Scientist: The target is bacterial tRNA(adenine(34)) deaminase: MEACMSDDLKFLHRAVELALLAEQQGNLPIGALITLDGEVIAEAGNAMLTPHYHPGRHAETEALQRVAIALWPRSRDMTCYTTLEPCMMCMGTLLLHGVGRIVFGAQDSAGGAGKALACLPPYYAEGKGVPQWHGPLLPEICDDLFKRALLRFDPRGCFSRNDATPAHGASFFKPAGAAGDYR

The starting minibinder is: GNASLAAAIDRAFDRLAPGLSGEELEFLRRLRANFHRFLERHDEIERRAPSMSPEEYQRALAELARTSRFPD

Predicted starting complex, target first:
């Protein structure tokens, strides 16, 4: 079954809802889901900060771990929808799982993994192939979510850049308030 | 916060709607309305959160997640 723009918008809409729910639970406002044959087969929000810090609990990896193992032979037919362009960790997990199509709401020009698709080890490039990589589809909404995630993750903008563009990017989030009170 | 997201939803609609008609435009209108309803419910839970137990809060979020799916 081929995805169309209305399906992509519908599923990105759901990913935005998952992002907002993740934020309300004390995590980053990033959401993701996996579809097969036009049906949602797994969904998740970012879970990196609560109940305990875990750097690998991104929305994409949380969604992927919820896919039933029996569906892996169909992985090239799967689409991952996410509010933010996958980082290097999440791209590696998507490639290893063999997901055929990635759709994202906001581009991450500093940390997004799209450029790395041109330089993959043979196992990925020759095996299940390079996935389709589509975005940004809802930048009006998802850029705002990305800014909110960055503010929570790097509130001072400590990531340095070599140009006049204000520095930002993925860095370890430090909780607001007194030291240790987030725990 | 959600006021800025409500405006962002409207901007996305304004960008996507030109050139659409019939079922596509109706779908986009329904999607826009669903986003606004979700934000209203999300705001309501946030306003009530200080008066909720942790269990009540988690139940409210779970119900929002379950019932906010876009209707066919």

All structures and effects discussed here come from computation, not from experimental measurement.

What does Asp72Met do at the binder's C-terminus?

Colleague: Asp72 has no steady contact with the target, and replacing it is predicted to leave binding about the same. Methionine rests against target Lys10, and binder Arg69 settles against target Arg14, but contacts from a terminal loop may be worth little. The starting design remains our reference for comparison.

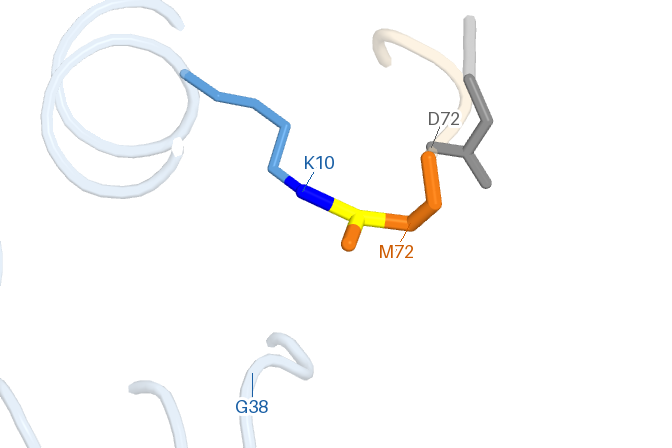
Asp72Met near target Lys10 and Gly38, with the old side chain gray, the new one orange and target residues blue. The close-ups each come from a single predicted structure, whose polar contacts are dashed; the description keeps to bonds found in a majority of the models.

Scientist: In binder helix 3, the backbone of Ala65 hydrogen-bonds to target Arg14. What about Ala65Lys?

Colleague: It is predicted to strengthen binding and becomes the reference. Lysine keeps the backbone bond and reaches target Leu18 and Leu21, although binder His42 loses touch with target Leu20. Its long hydrocarbon stem probably covers a hydrophobic patch that alanine leaves exposed.

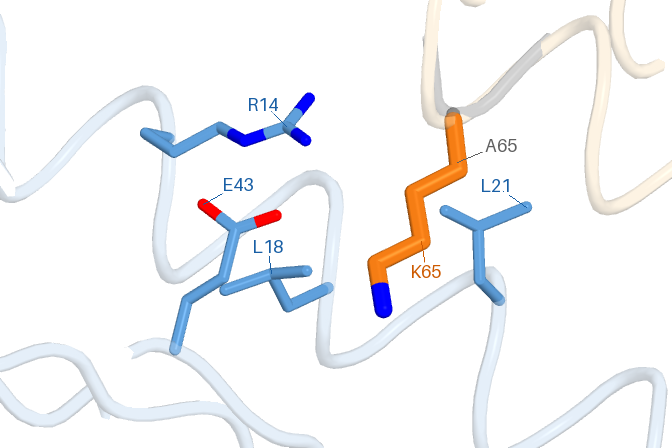
Ala65Lys with target Arg14, Leu18, Leu21 and Glu43.

Scientist: And Glu46Met in helix 2, where the glutamate lies against target Gln24?

Colleague: The change is computed to be neutral and is not kept. Methionine lies against the same glutamine, suggesting that this contact does not need a charge.

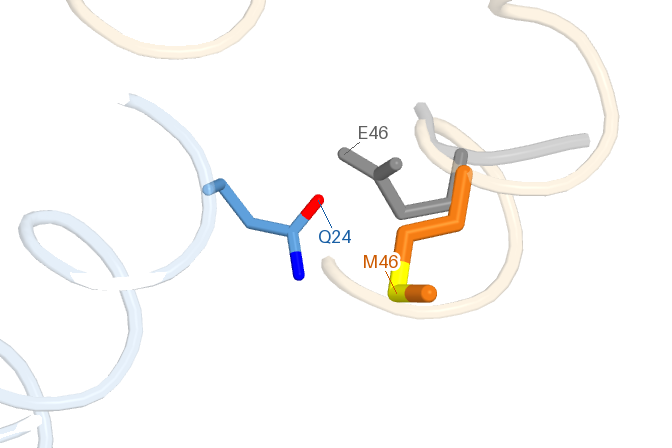
Glu46Met beside target Gln24.

Scientist: The binder's own Leu20 sits in a loop, with no lasting target contact. How does Leu20Ala fare?

Colleague: Predicted binding hardly moves, so the reference stands. Alanine finds no partner either. Binder Leu5 and Ala12 pick up contact with target Ile141, without evident benefit.

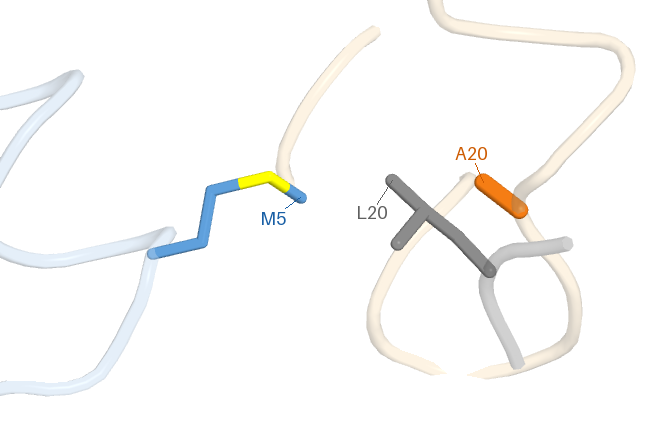
Binder Leu20Ala near target Met5.

Scientist: Take Phe27Arg/Lys65Ile. Phe27 in helix 2 touches target Ser6 and Lys10, while Lys65 covers target Leu18 and Leu21.

Colleague: This pair is predicted to destabilize the complex and is dropped. Arg27 hydrogen-bonds to target Ser6 and forms a salt bridge with Asp7, but leaves Lys10. Ile65 trades target Leu18 for Glu17. Hydrogen bonds from binder His42 to target Gln24 and from binder Ser68 to target Arg14 also disappear. These losses may outweigh the new contacts, though neither mutation can be blamed alone.

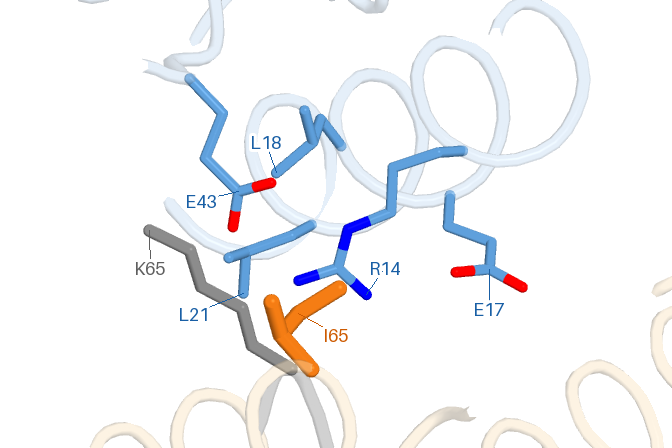
Lys65Ile among target Arg14, Glu17, Leu18, Leu21 and Glu43.

Scientist: What happens with Leu28Phe/Leu61Asp? Leu28 in helix 2 only grazes target Leu9, and Leu61 in helix 3 rests on target Leu21 and Gln24.

Colleague: Binding is predicted to weaken greatly, so both leucines stay. Phe28 makes no steady contact. Asp61 hydrogen-bonds to target Gln25 but gives up the leucine's packing, and binder His42 loses its bond to target Gln24. A carboxylate beside the target's hydrophobic Leu21 is a plausible cost, although Phe28 could contribute too.

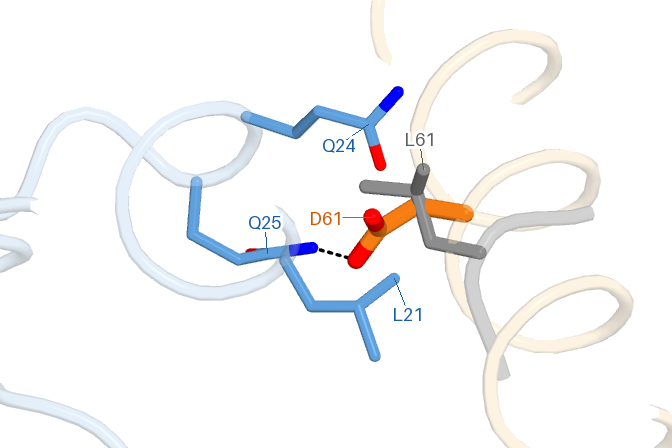
Leu61Asp with target Leu21, Gln24 and Gln25.

Scientist: Consider Ala8Tyr/Phe35His. Ala8 in helix 1 meets target Glu140 and Ile141, and Phe35 in helix 2 nestles against target His13, Val16 and Ile141.

Colleague: The mutant is computed to be highly unfavorable and is discarded. It cannot be placed reliably on the target, so its contacts are unknown. Histidine may be too polar for the phenylalanine's largely hydrophobic site, tyrosine may crowd helix 1 against the target, or both.

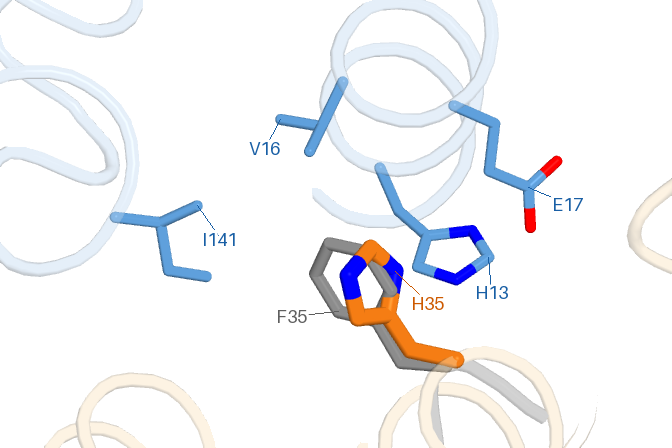
Phe35His, laid onto the reference's pose, with target His13, Val16, Glu17 and Ile141.

Scientist: Back in the loop, where binder Leu20 has no regular partner, what does Leu20Glu do?

Colleague: No real change in binding is predicted, and leucine stays. Glutamate also makes no steady contact, while binder Leu5 and Ala12 again meet target Ile141. With both alanine and glutamate tolerated, this position seems to matter little to the interface.

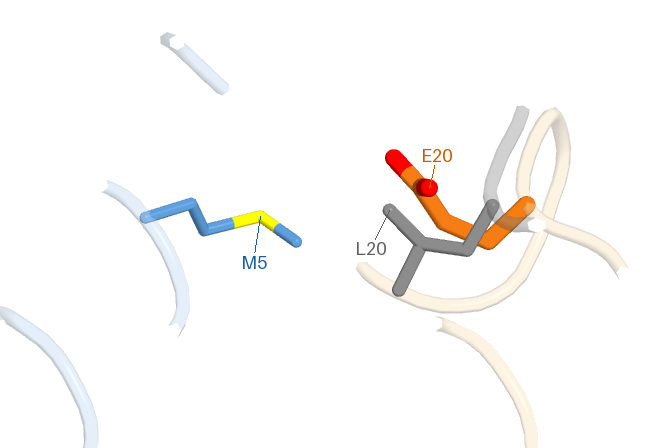
Binder Leu20Glu near target Met5.

Scientist: How about Leu61Tyr, replacing the leucine that rests on target Leu21 and Gln24?

Colleague: The complex is predicted to be about equally stable, so the reference is unchanged. Tyrosine keeps both contacts, although binder Glu46 leaves target Gln24 and binder Gln58 loses its hydrogen bond to target Gln25. Unlike aspartate, the ring presumably supplies the nonpolar surface this spot suits.

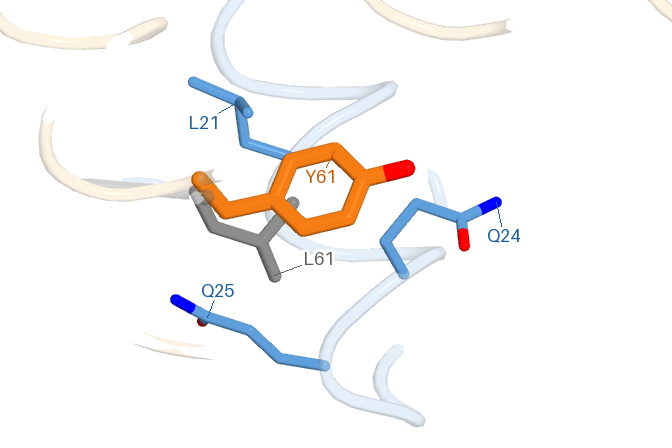
Leu61Tyr with target Leu21, Gln24 and Gln25.

Scientist: His42 in binder helix 2 both touches and hydrogen-bonds to target Gln24. What comes of His42Leu?

Colleague: That mutation is predicted to stabilize the complex, and it joins Lys65 in the reference. Leucine still touches Gln24 but cannot make the hydrogen bond. The contacts alone do not explain the gain. Leucine may favor the helix more, or cost less to remove from water.

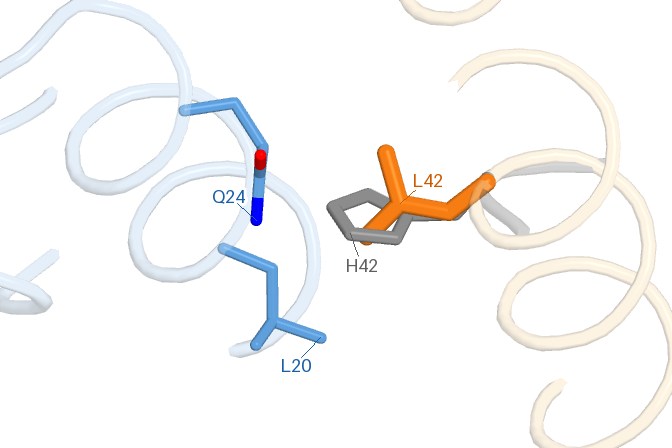
His42Leu beside target Leu20 and Gln24.

Scientist: Staying in helix 2, what about Leu31Phe/Glu46Ala? Leu31 contacts target Leu9, Lys10 and His13, and Glu46 contacts target Gln24.

Colleague: Together they are computed to be neutral, and neither is adopted. Phe31 keeps target Leu9 and His13 and exchanges Lys10 for Leu138, while Ala46 only brushes Gln24. Other contacts appear, including a hydrogen bond from the backbone of binder Gly1 to target Arg148. Gains and losses may roughly cancel.

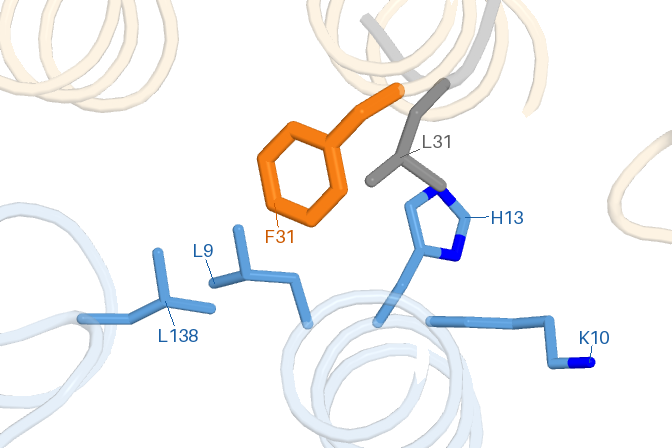
Leu31Phe among target Leu9, Lys10, His13 and Leu138.

Scientist: Now Arg15Tyr/Phe38Lys. Arg15 in helix 1 forms a salt bridge with target Glu140 and hydrogen-bonds to the backbone of target Leu137. Phe38 in helix 2 lies across target Glu17, Leu20 and Leu21.

Colleague: This is predicted to destabilize the complex severely, so the reference holds. No trustworthy bound arrangement emerges. Tyrosine cannot reproduce the salt bridge, and lysine would put a charge where a ring covered leucines. Either could account for the loss.

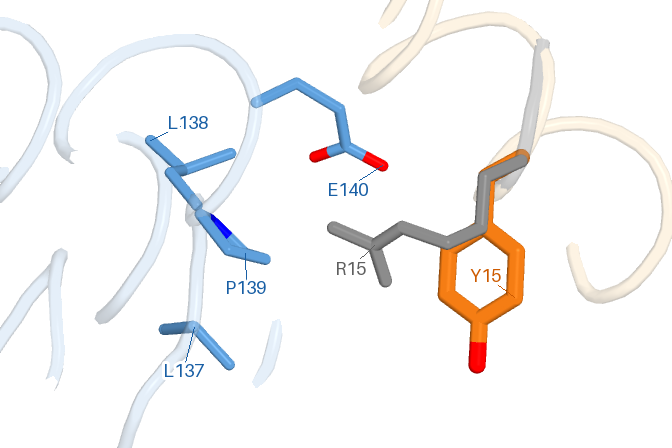
Arg15Tyr, laid onto the reference's pose, with target Leu137, Leu138, Pro139 and Glu140.

Scientist: Leu39 in binder helix 2 just skims target Leu20. What is the effect of Leu39Tyr?

Colleague: It is predicted to weaken binding and is not kept. Tyrosine makes fuller contact with that leucine, but a backbone hydrogen bond between binder Phe35 and target His13 goes. The bulkier ring may nudge the helix out of position, though that is uncertain.

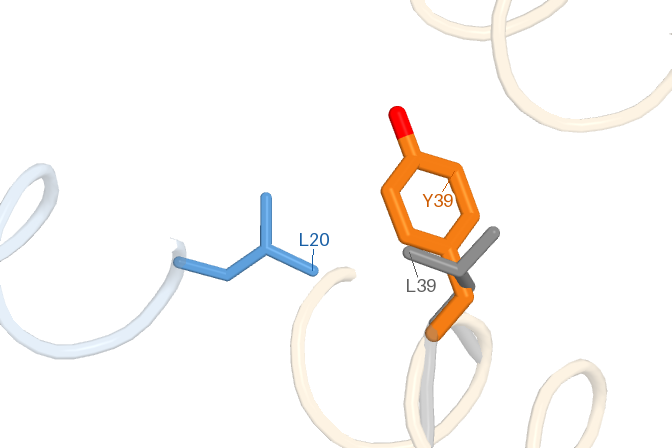
Leu39Tyr beside target Leu20.

Scientist: With Leu42 now in the binder, how does Glu46Met behave at the contact with target Gln24?

Colleague: Again, predicted binding is essentially unchanged, and glutamate stays. Methionine touches Gln24 while binder Leu42 loses it, so the two may compete for the same surface. The bond between binder Phe35 and target His13 disappears here too, which suggests that its loss alone does not explain Leu39Tyr.

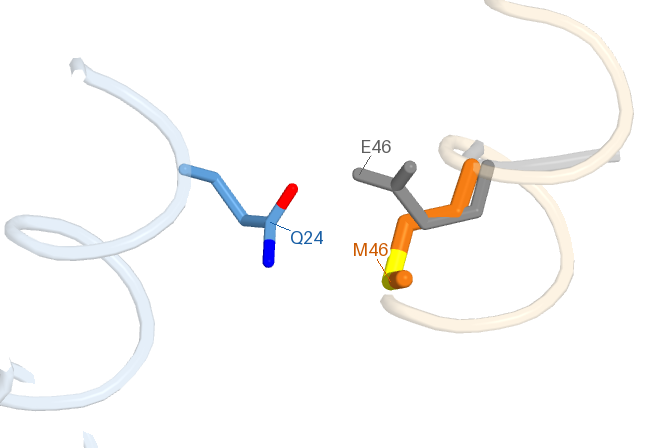
Glu46Met beside target Gln24.

Scientist: Phe70, in the binder's tail, leans on target Lys10. And Phe70Pro?

Colleague: It is computed to be neither favorable nor unfavorable, leaving the reference as it is. Proline still meets Lys10, although binder Ser68 loses its hydrogen bond to target Arg14. An aromatic ring appears unnecessary here.

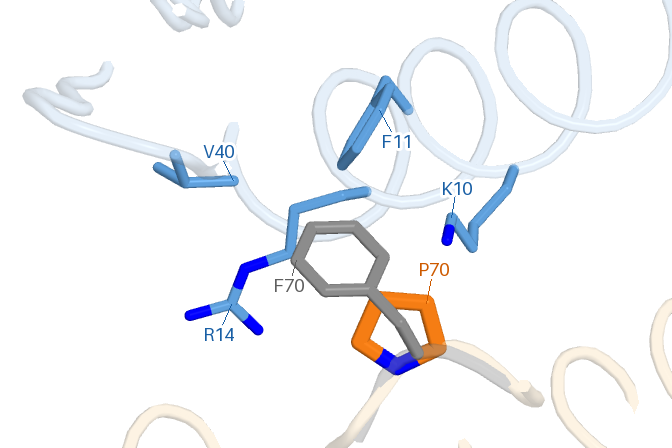
Phe70Pro with target Lys10, Phe11, Arg14 and Val40.

Scientist: What about Ala8Lys/Glu46Thr, with Ala8 against target Glu140 and Ile141, and Glu46 against target Gln24?

Colleague: The predicted stability of the complex is much the same, so neither carries forward. Lys8 gives up the alanine's contacts for a salt bridge with target Asp144, perhaps an even trade, and Thr46 still touches Gln24. In this pairing, at least, binder position 8 accepts a long, flexible side chain.

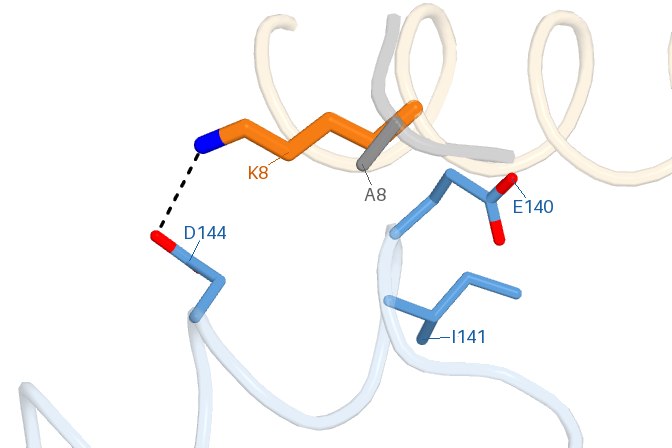
Ala8Lys with target Glu140, Ile141 and Asp144.

Scientist: In Leu16Phe/Tyr57Gln, the original leucine in helix 1 touches target Leu9, and the tyrosine in helix 3 hydrogen-bonds to target Gln24. What follows?

Colleague: The pair is predicted to make little difference to binding and is set aside. Phe16 spreads over target Met5, Leu9 and Leu137, while Gln57 has no steady partner. Added hydrophobic contact may offset the missing hydrogen bond, or both changes may be minor.

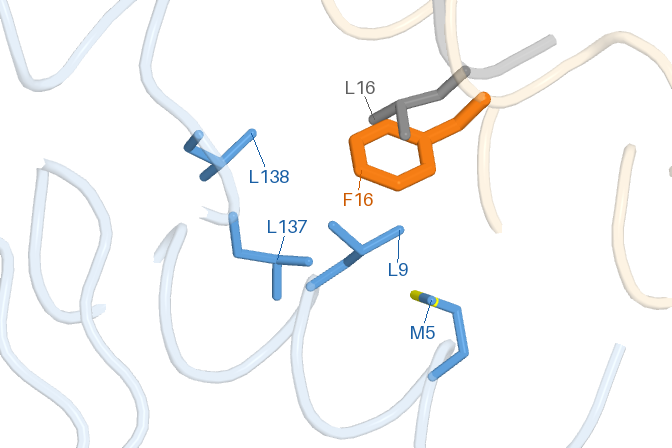
Leu16Phe among target Met5, Leu9, Leu137 and Leu138.

Scientist: And Ile9Ala/Pro71Lys? Ile9 in helix 1 rests on target Ile141, and Pro71 in the tail has no consistent target contact.

Colleague: The mutant is computed to be favorable and becomes the reference. Ala9 still touches Ile141, and Lys71 finds no steady partner. Binder Asn34 gains a hydrogen bond to target Glu17, while binder Phe35 loses its backbone bond to target His13. Alanine might let the helices settle differently, or removing proline might relax the tail, but the contacts do not single out either mutation.

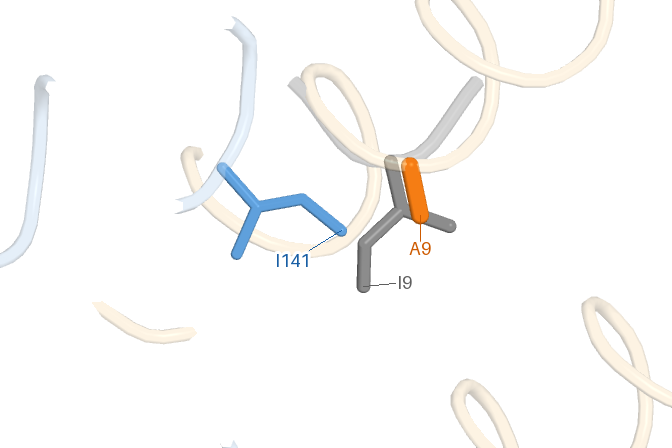
Ile9Ala beside target Ile141.

Scientist: Which design ranks highest overall?

Colleague: The one carrying Ile9Ala/His42Leu/Ala65Lys/Pro71Lys, a combination predicted to strengthen binding greatly over the start: GNASLAAAADRAFDRLAPGLSGEELEFLRRLRANFHRFLERLDEIERRAPSMSPEEYQRALAELKRTSRFKD

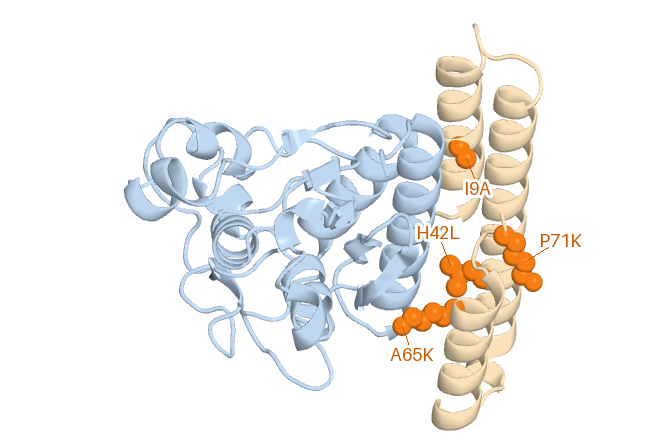
The final complex, with the target pale blue, the binder pale orange and side chains that differ from the start as orange spheres.

Scientist: So what does this target want from a binder?

Colleague: The predictions favor a hydrophobic core. Binder Leu31, Phe35 and Phe38 run along the target helix bearing Leu9, His13, Val16, Leu20 and Leu21, while binder Leu5, Ala8 and Ala9 cover the region around target Ile141 and Leu145. Near target Leu18, Leu21 and Gln24, they favor nonpolar surface on the binder: leucine at 42, leucine or tyrosine at 61, and the long stem of lysine at 65. Alanine at 9 and lysine at 71 are supported only as a pair.

Polar contacts border this core in the model, with binder Arg15 meeting target Glu140, binder Asn34 and Ser68 meeting target Glu17, and binder Arg69 meeting target Glu43. Binder positions 20, 46, 70 and 72 appear tolerant.

The predictions argue against tyrosine at binder position 39. They also caution against charge at 27, 38 or 61, histidine at 35, isoleucine at 65 and tyrosine at 8 or 15, though all that evidence comes from double mutants. Overall, they favor preserving hydrophobic packing over trading it for a new hydrogen bond or salt bridge.